Interviewer: The target is a bacterial four helix bundle protein, with the sequence: MITENNSIIYKKCFKFSLEIIDIYRILVYQKKEFIMSKQLLRSGTSIGANLSESFNAQSNKDYVSKLYISLKEASEAHYWLKLLIYSNYIEQEVGNSLIKDISEIIRILSTIIKNNKRNHQ

The starting minibinder is: MAKYTEEQQARWIAFYDKFEEQFYKLKAKYIESGGGDADGDELFALIMELRKELDELAEEIDAEQ

Backbone model:
């Protein structure tokens, strides 16, 4: 466990990473899609990684920087998911579930950053 | 996004084959423990190895541009 303060958002990002690795296998083995799937894999697993690094930040500026990177990666994962769903590489029901999950992560990260800016101005 | 070179692609394939085998073993153990902290930490460490490899390959491509 990284810290108690990250339990909710960290757990959501961790679960999302597991789901992305699962969908990556389907995209590669069953759908033979190798380009967008790798981009999704990188961006989707980077969200939690950057969040985890933020817990070791040496300053509030460094902390917020890592959160923005997590948010950027989450936005990128969201984009690749939409393309993969639109192109019919990801089945609609599974894809909608993943979109719901990443959208929630984006909202939470945005709120954490917004609250941090208010508290450190 | 720039494509991997032939050498980078071979490196990715070798890494991912090893990663996938370990990942599904650890994921099964994590699920069987009901999401236990120790099993989750082990699975997280493996995912961090995946991220490191992906980041290193991406940095190599960026440096070539």
């Amino acid at each position: 466990m990284i810290t108690e303060n990250n339990s909710i958002i960290y757990k959501k990002c961790f679960k999302f990473s597991l789901e992305i690795i699962d969908i990556y296998r389907i995209l590669v083995y069953q759908k033979k899609e190798f380009i967008m799937s790798k981009q999704l894999l990188r961006s989707g697993t980077s969200i939690g990684a950057n969040l985890s690094e933020s817990f070791n930040a040496q300053s509030n500026k460094d902390y917020v920087s890592k959160l923005y990177i997590s948010l950027k990666e989450a936005s990128e994962a969201h984009y690749w998911l939409k393309l993969l769903i639109y192109s019919n590489y990801i089945e609609q029901e599974v894809g909608n579930s993943l979109i719901k999950d990443i959208s929630e992560i984006i909202r939470i990260l945005s709120t954490i950053i917004k609250n941090n800016k208010r508290n450190h101005q | 996004m720039a494509k991997y070179t032939e050498e980078q692609q071979a490196r990715w394939i070798a890494f991912y084959d090893k990663f996938e085998e370990q990942f599904y073993k650890l994921k099964a153990k994590y699920i069987e423990s009901g999401g236990g902290d120790a099993d989750g930490d082990e699975l997280f460490a493996l995912i961090m190895e995946l991220r490191k490899e992906l980041d290193e390959l991406a940095e190599e491509i960026d440096a070539e541009q």

Designer: All structures and binding effects here are computed, not measured.

Interviewer: What does Q9K in the binder do to the strength of the complex?

Designer: It weakens it, by prediction. Q9, on the binder's first helix, hydrogen-bonds to target K38. Lysine finds no lasting partner, and binder M1 also loses target Q39. A positive charge probably sits poorly beside K38. We keep the starting design.

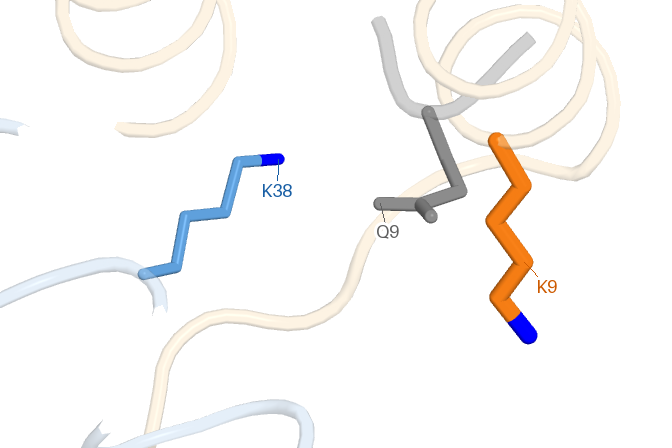
Q9K beside target K38, with the old side chain gray, the new one orange and target residues blue. In every panel, a dashed line is a polar contact in that particular model; some don't hold up in repeat predictions, and the text doesn't count them.

Interviewer: How would binding shift if the binder took on Y30I?

Designer: It would likely weaken sharply. Y30, on the first helix, lies against target F14 and L18, and with isoleucine the binder cannot be placed reliably. The shorter, branched side chain may not cover that hydrophobic patch as a ring does.

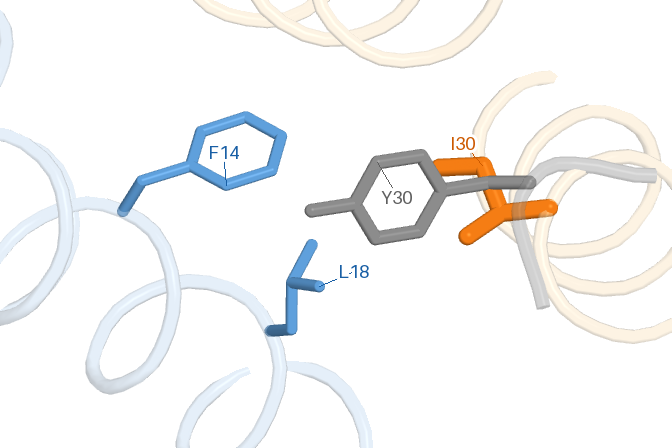
Y30I overlaid on the earlier pose, near target F14 and L18.

Interviewer: After R51L, does the binder attach better than before?

Designer: Yes, it is predicted to attach better. R51, on the second helix, touches target S46 and A49 and forms a salt bridge with E53. Leucine instead rests against target R42 and T45, whose carbon-rich portions may suit it better. Elsewhere, binder Y4 and Q9 gain target F34, and Y4 gains I35, while a few contacts fade, including W12's with target L41. This becomes the best design so far.

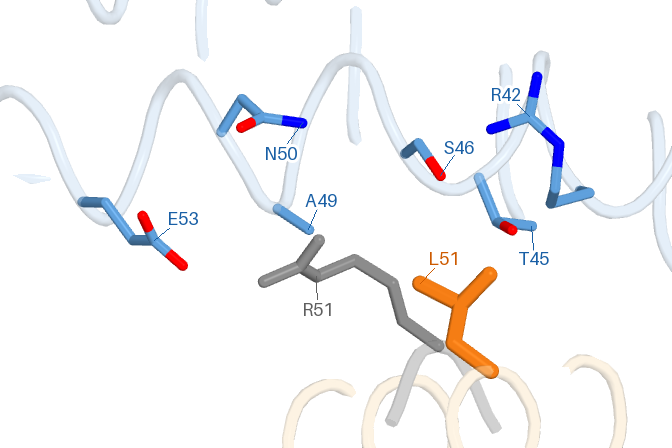
R51L among target R42, T45, S46, A49 and E53.

Interviewer: Judge the L54F variant: does binding drop?

Designer: Yes, predicted binding drops steeply. L54, on the second helix, meets target L41 and R42. Phenylalanine keeps both and adds K38, but binder F15 loses target L41. The ring may be too bulky here, despite its extra reach.

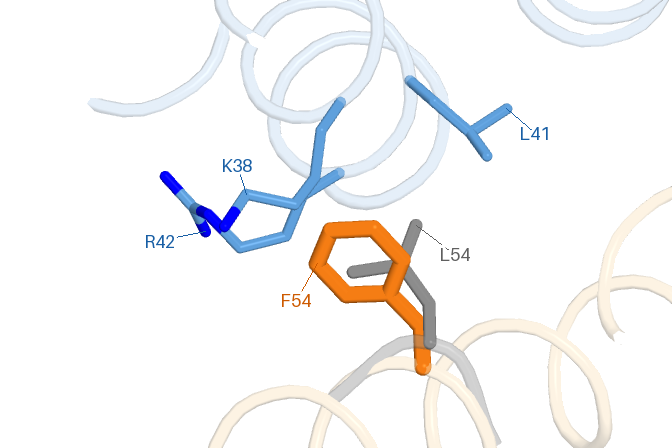
L54F with target K38, L41 and R42.

Interviewer: What does E20K/Y24R/Y30R/I47F do to the complex?

Designer: It greatly weakens the modelled complex, leaving no dependable pose. Binder E20 had a salt bridge to target R25, and Y24 also lay against R25, so two positive side chains there could be repelled. Y30R puts charge by target F14 and L18, and I47F adds bulk by I21 and T45. None can be blamed alone.

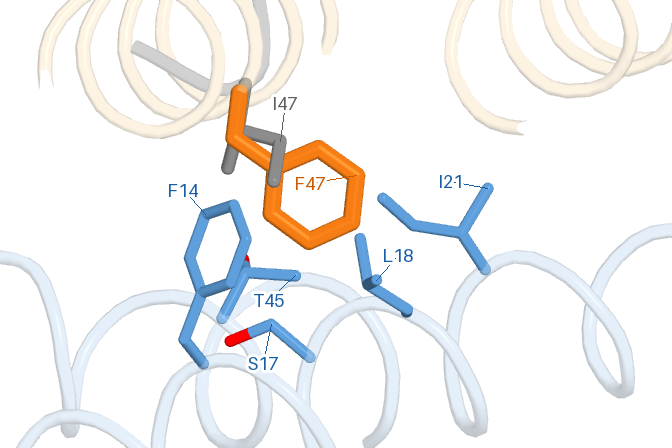
I47F overlaid on the earlier pose, near target F14, I21 and T45.

Interviewer: How would binding shift with I13P/Y16E/F23M/L50K?

Designer: It would likely fall a long way, and the binder's placement becomes uncertain. Proline may disturb the first helix where I13 meets target Y29 and F34. Charges replace Y16, which covered target I21, Y24, R25 and Y29, and L50, which touched L41. F23M removes a ring from target L18 and I21. Any of these could contribute.

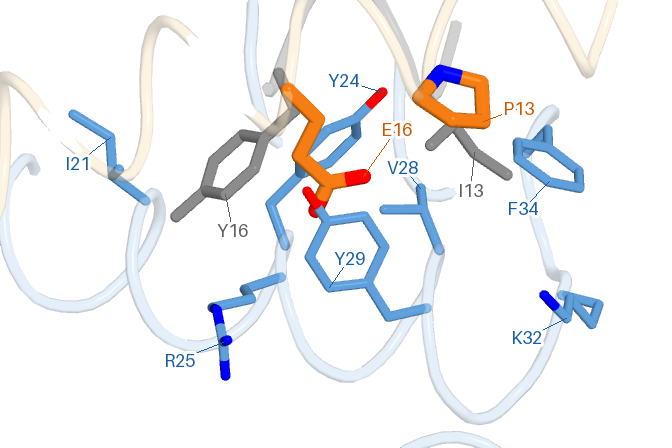
Y16E and I13P overlaid on the earlier pose, near target Y24, Y29 and F34.

Interviewer: Does the binder hold on better after E20L?

Designer: No, it is predicted to hold far less well. Leucine still touches target R25 and Y29, but cannot make glutamate's salt bridge to the first or hydrogen bond to the second. New hydrogen bonds from binder Y16 and Y24 apparently do not compensate, and W12, I13 and F15 shed contacts. I infer that the negative charge matters.

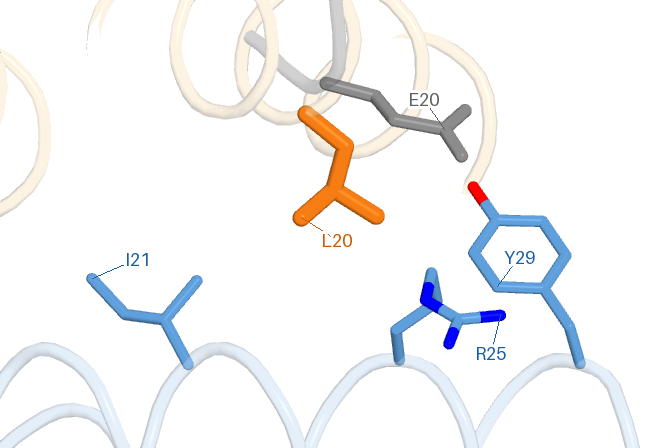
E20L beside target I21, R25 and Y29.

Interviewer: Judge Q9K again, now alongside L51: does binding drop?

Designer: Yes, heavily, in the prediction. In this background binder Q9 leans on target F34, and lysine leaves no trustworthy pose. Positive charge may again be unwelcome near target K38.

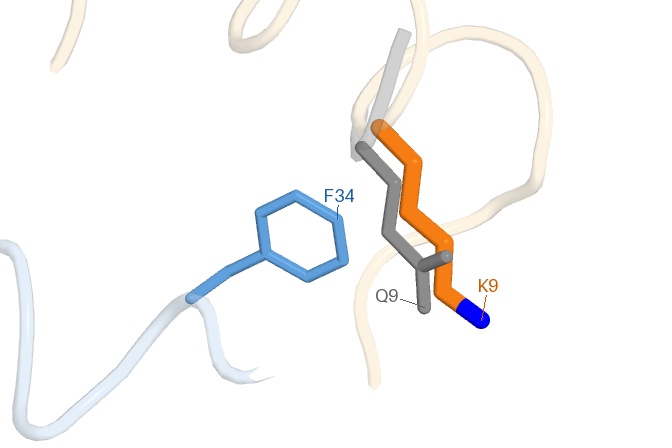
Q9K next to target F34.

Interviewer: What does M1T/A2V/Y16F/Y30N do to the strength of the complex?

Designer: The predicted strength falls sharply, with no convincing placement. M1 and A2, in the binder's opening loop, only graze target I35. Y16F removes the hydroxyl that can hydrogen-bond to the backbone of target I21, and Y30N sets a small polar group by F14 and L18. Since Y30I alone was costly, I suspect losing that ring, but it isn't isolated here.

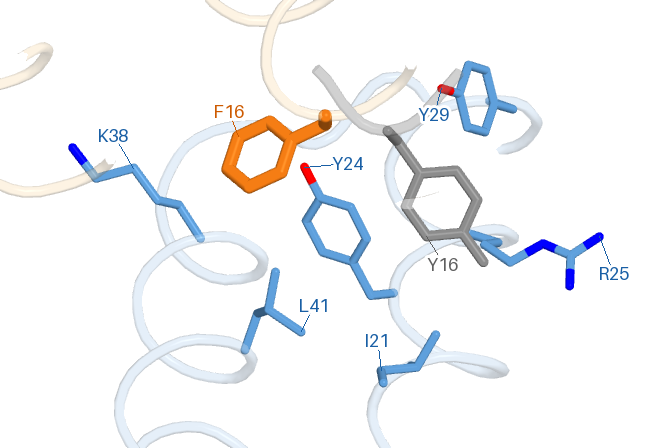
Y16F among target I21, Y24, R25 and Y29.

Interviewer: How would binding respond to D37H/L43M/F44Q/I47Q?

Designer: It would likely weaken greatly, and no clear pose emerges. On the second helix, D37 touches target N5, L43 meets F14 and L18, F44 spans Y10, F14, A49 and S52, and I47 meets I21 and T45. Two polar glutamines on this largely hydrophobic face are a plausible cause, though all four changed together.

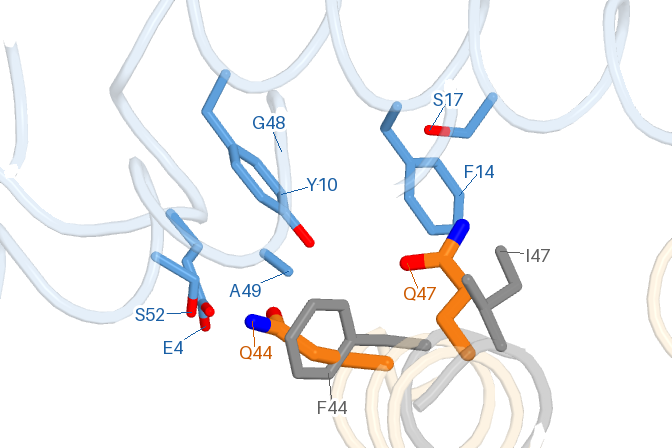
I47Q and F44Q overlaid on the earlier pose, near target Y10, F14 and A49.

Interviewer: Is attachment better after Y4L/E20D/D37M/F44H?

Designer: No, computed attachment is much poorer. L4, in the opening loop, keeps target F34 but gives up I35 and a hydrogen bond to K38. D20 retains the salt bridge to target R25 but not the bond to Y29. M37 just brushes target N5, and H44 keeps only A49. Binder Y16 also leaves target I21. The cost may be spread across these losses.

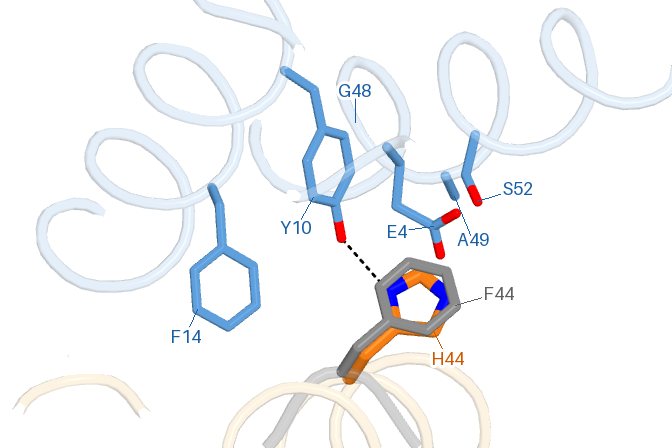
F44H near target Y10, F14, A49 and S52.

Interviewer: Judge F44M by itself: does binding drop?

Designer: Yes, the predicted drop is large. Methionine holds target Y10 and F14 but misses A49 and S52. Binder F15 loses target L41, and E20 fits less closely against R25. In this background, the ring may help seat the whole binder.

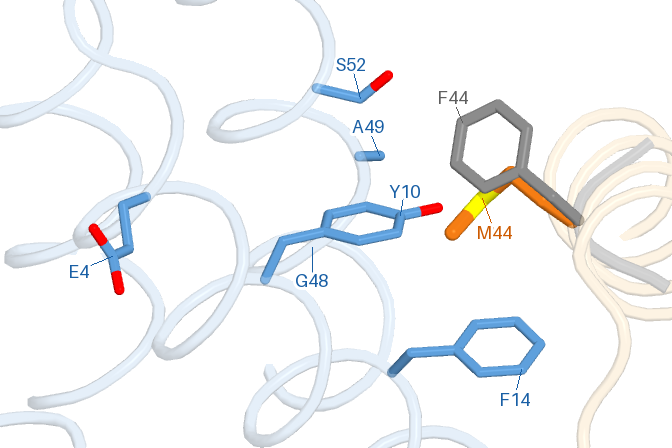
F44M with target Y10, F14, A49 and S52.

Interviewer: What does Y16H/L50V/L54M/D55E do to the complex?

Designer: It is predicted to weaken it greatly. H16 keeps target Y24 and Y29 but loses I21 and R25. V50 falls short of target L41, M54 trades R42 for K38, and E55 skims R42 as aspartate did. Binder L51 picks up target L41, but contact thins elsewhere, and no single substitution can be blamed.

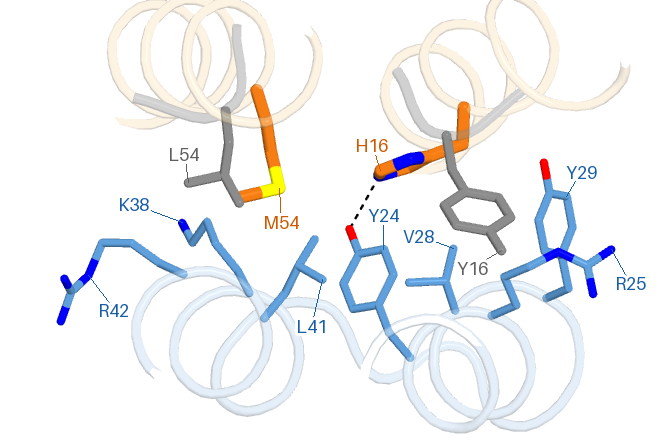
Y16H and L54M near target Y24, Y29, K38, L41 and R42.

Interviewer: How would binding shift with D17E/L43F/L51I/L54K?

Designer: It would probably weaken severely, and the pose is unresolved. Binder D17 had hydrogen-bonded to target Y29, L43 touched F14 and L18, and L51 and L54 both leaned on R42. Lysine beside that arginine could be repelled, while the other substitutions alter length or shape at existing contacts. Their effects can't be separated.

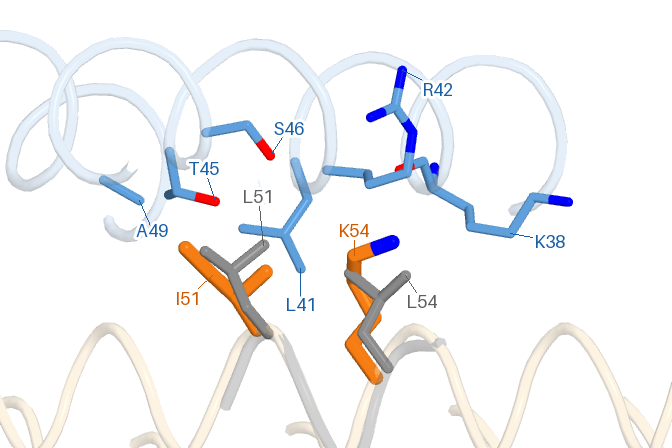
L54K and L51I overlaid on the earlier pose, near target L41, R42 and T45.

Interviewer: After Y16V/F44M/L50M/E59D, does the binder attach better?

Designer: Yes, the prediction has it attaching better. V16 gives up target I21 and R25, keeps Y24 and Y29, and adds hydrophobic V28. M44 touches target Y10 and F14, M50 leaves L41 and grazes I21, and D59, like E59, has no lasting partner. Binder F15 moves from target L41 to Y24, L54 gains K38, and E20 loses its bond to Y29.

F44M alone was predicted to hurt badly, so its companions seem to offset it or change its setting. The contacts don't reveal which deserves credit. All four carry forward with L51 as the best design so far.

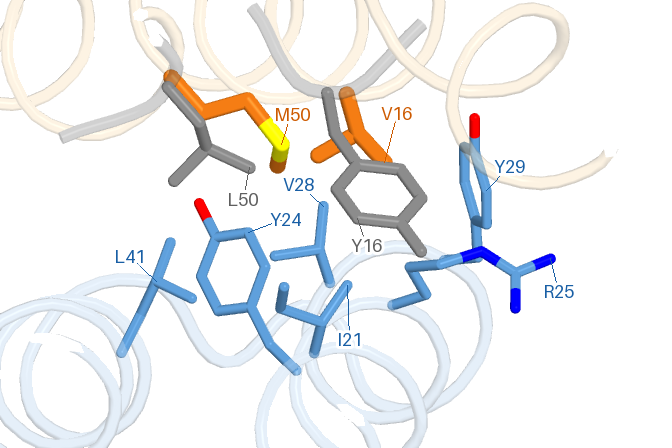
Y16V and L50M near target I21, Y24, V28, Y29 and L41.

Interviewer: Judge the E20Q/F23I/K27R/L51F variant: does binding drop?

Designer: Yes, modelled binding drops sharply, with no reliable placement. Q20 lacks the charge that paired with target R25, echoing E20L. I23 removes a ring from target L18 and I21, and F51 adds bulk by R42 and T45. R27 keeps the positive charge that paired with target D22, but changes its shape. The causes remain entangled.

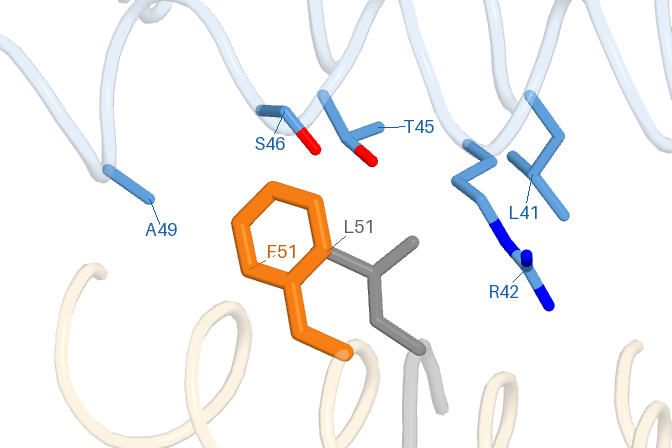
L51F beside target L41, R42 and T45.

Interviewer: What does Q9L do to the strength of the complex?

Designer: It weakens it greatly, by prediction, and leaves the pose in doubt. Leucine might seem a natural neighbour for target F34, which binder Q9 touches, so the contacts don't explain this. With lysine also disfavored, the position may prefer something polar but neutral.

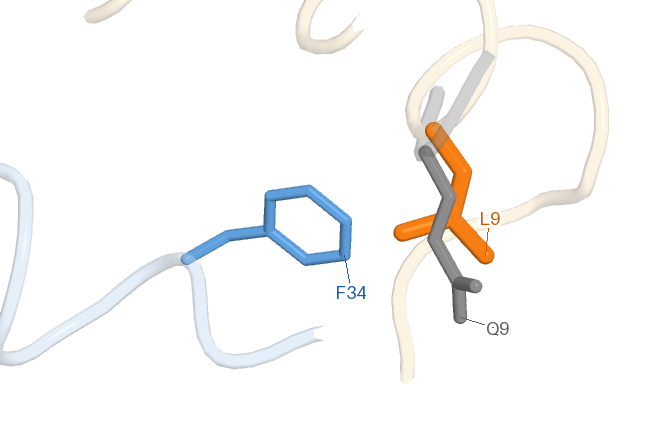
Q9L next to target F34.

Interviewer: How would binding shift if the binder took on I47V?

Designer: It would likely weaken. Valine touches the same target residues, I21 and T45, but is one carbon smaller and presumably fills the space less snugly.

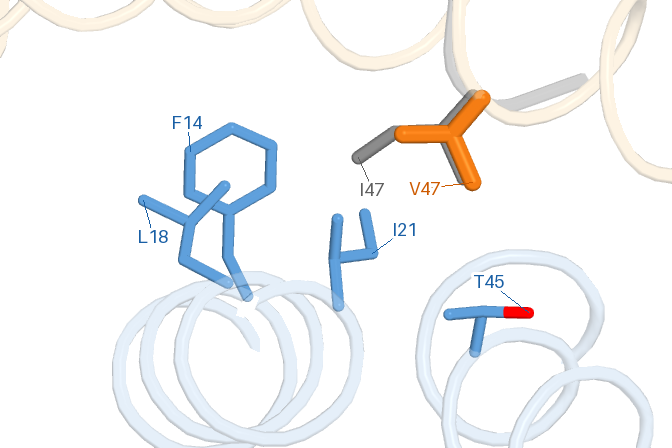
I47V among target F14, L18, I21 and T45.

Interviewer: Does the binder attach better after W12M/V16M/K27D/D55Q?

Designer: No, it is predicted to attach far less well, and in a different pose. M12 leaves target F34 and K38 for Y86, and M16 leaves Y24, V28 and Y29 for Y79 and K82. D27 pairs with target K72, where K27 had paired with D22, and Q55 brushes I99 rather than R42. Reversing the charge opposite D22 and losing tryptophan may both disfavor the original site.

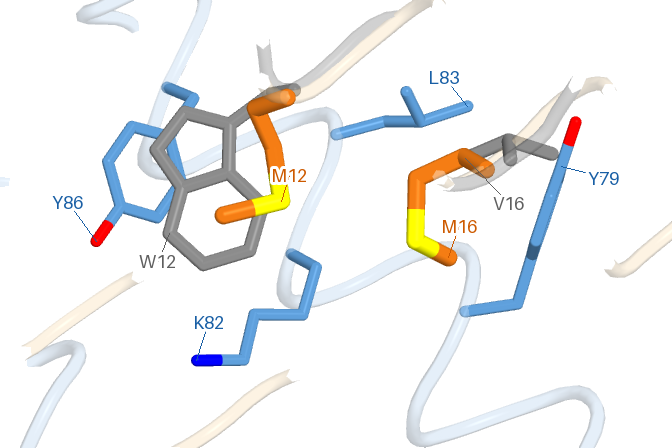
V16M and W12M near target Y79, K82 and Y86, with the old binder overlaid on the new pose.

Interviewer: Which candidate is best overall?

Designer: The one carrying Y16V/F44M/L50M/R51L/E59D. It is predicted to bind far better than the start, with a confidently modelled interface. Its sequence is: MAKYTEEQQARWIAFVDKFEEQFYKLKAKYIESGGGDADGDELMALIMEMLKELDELADEIDAEQ

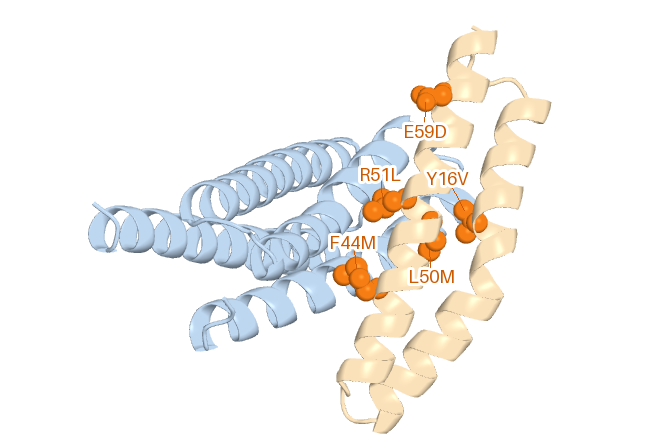
The final complex, with the target pale blue, the binder pale orange and side chains that differ from the start as orange spheres.

Interviewer: What does this target want from a binder?

Designer: The predictions favor broad hydrophobic cover from both helices. Binder Y30 and L43 cover target F14 and L18, with the ring at 30 apparently important. F23 and I47 meet target I21, and isoleucine is preferred to valine at 47. Leucines at 51 and 54 suit the stretch around target L41, R42 and T45. Binder Y4, Q9, W12 and I13 gather around target F34, with glutamine favored at 9.

They also favor complementary charges: binder E20 opposite target R25 and, on less direct evidence, K27 opposite D22. V16, M44 and M50 are supported only as a group, together with D59.

The predictions argue against lysine or leucine at 9, removing the charge at 20, phenylalanine at 54, and methionine at 44 without its companions. More tentatively, they disfavor polar or charged side chains on the hydrophobic face, and proline within the first helix.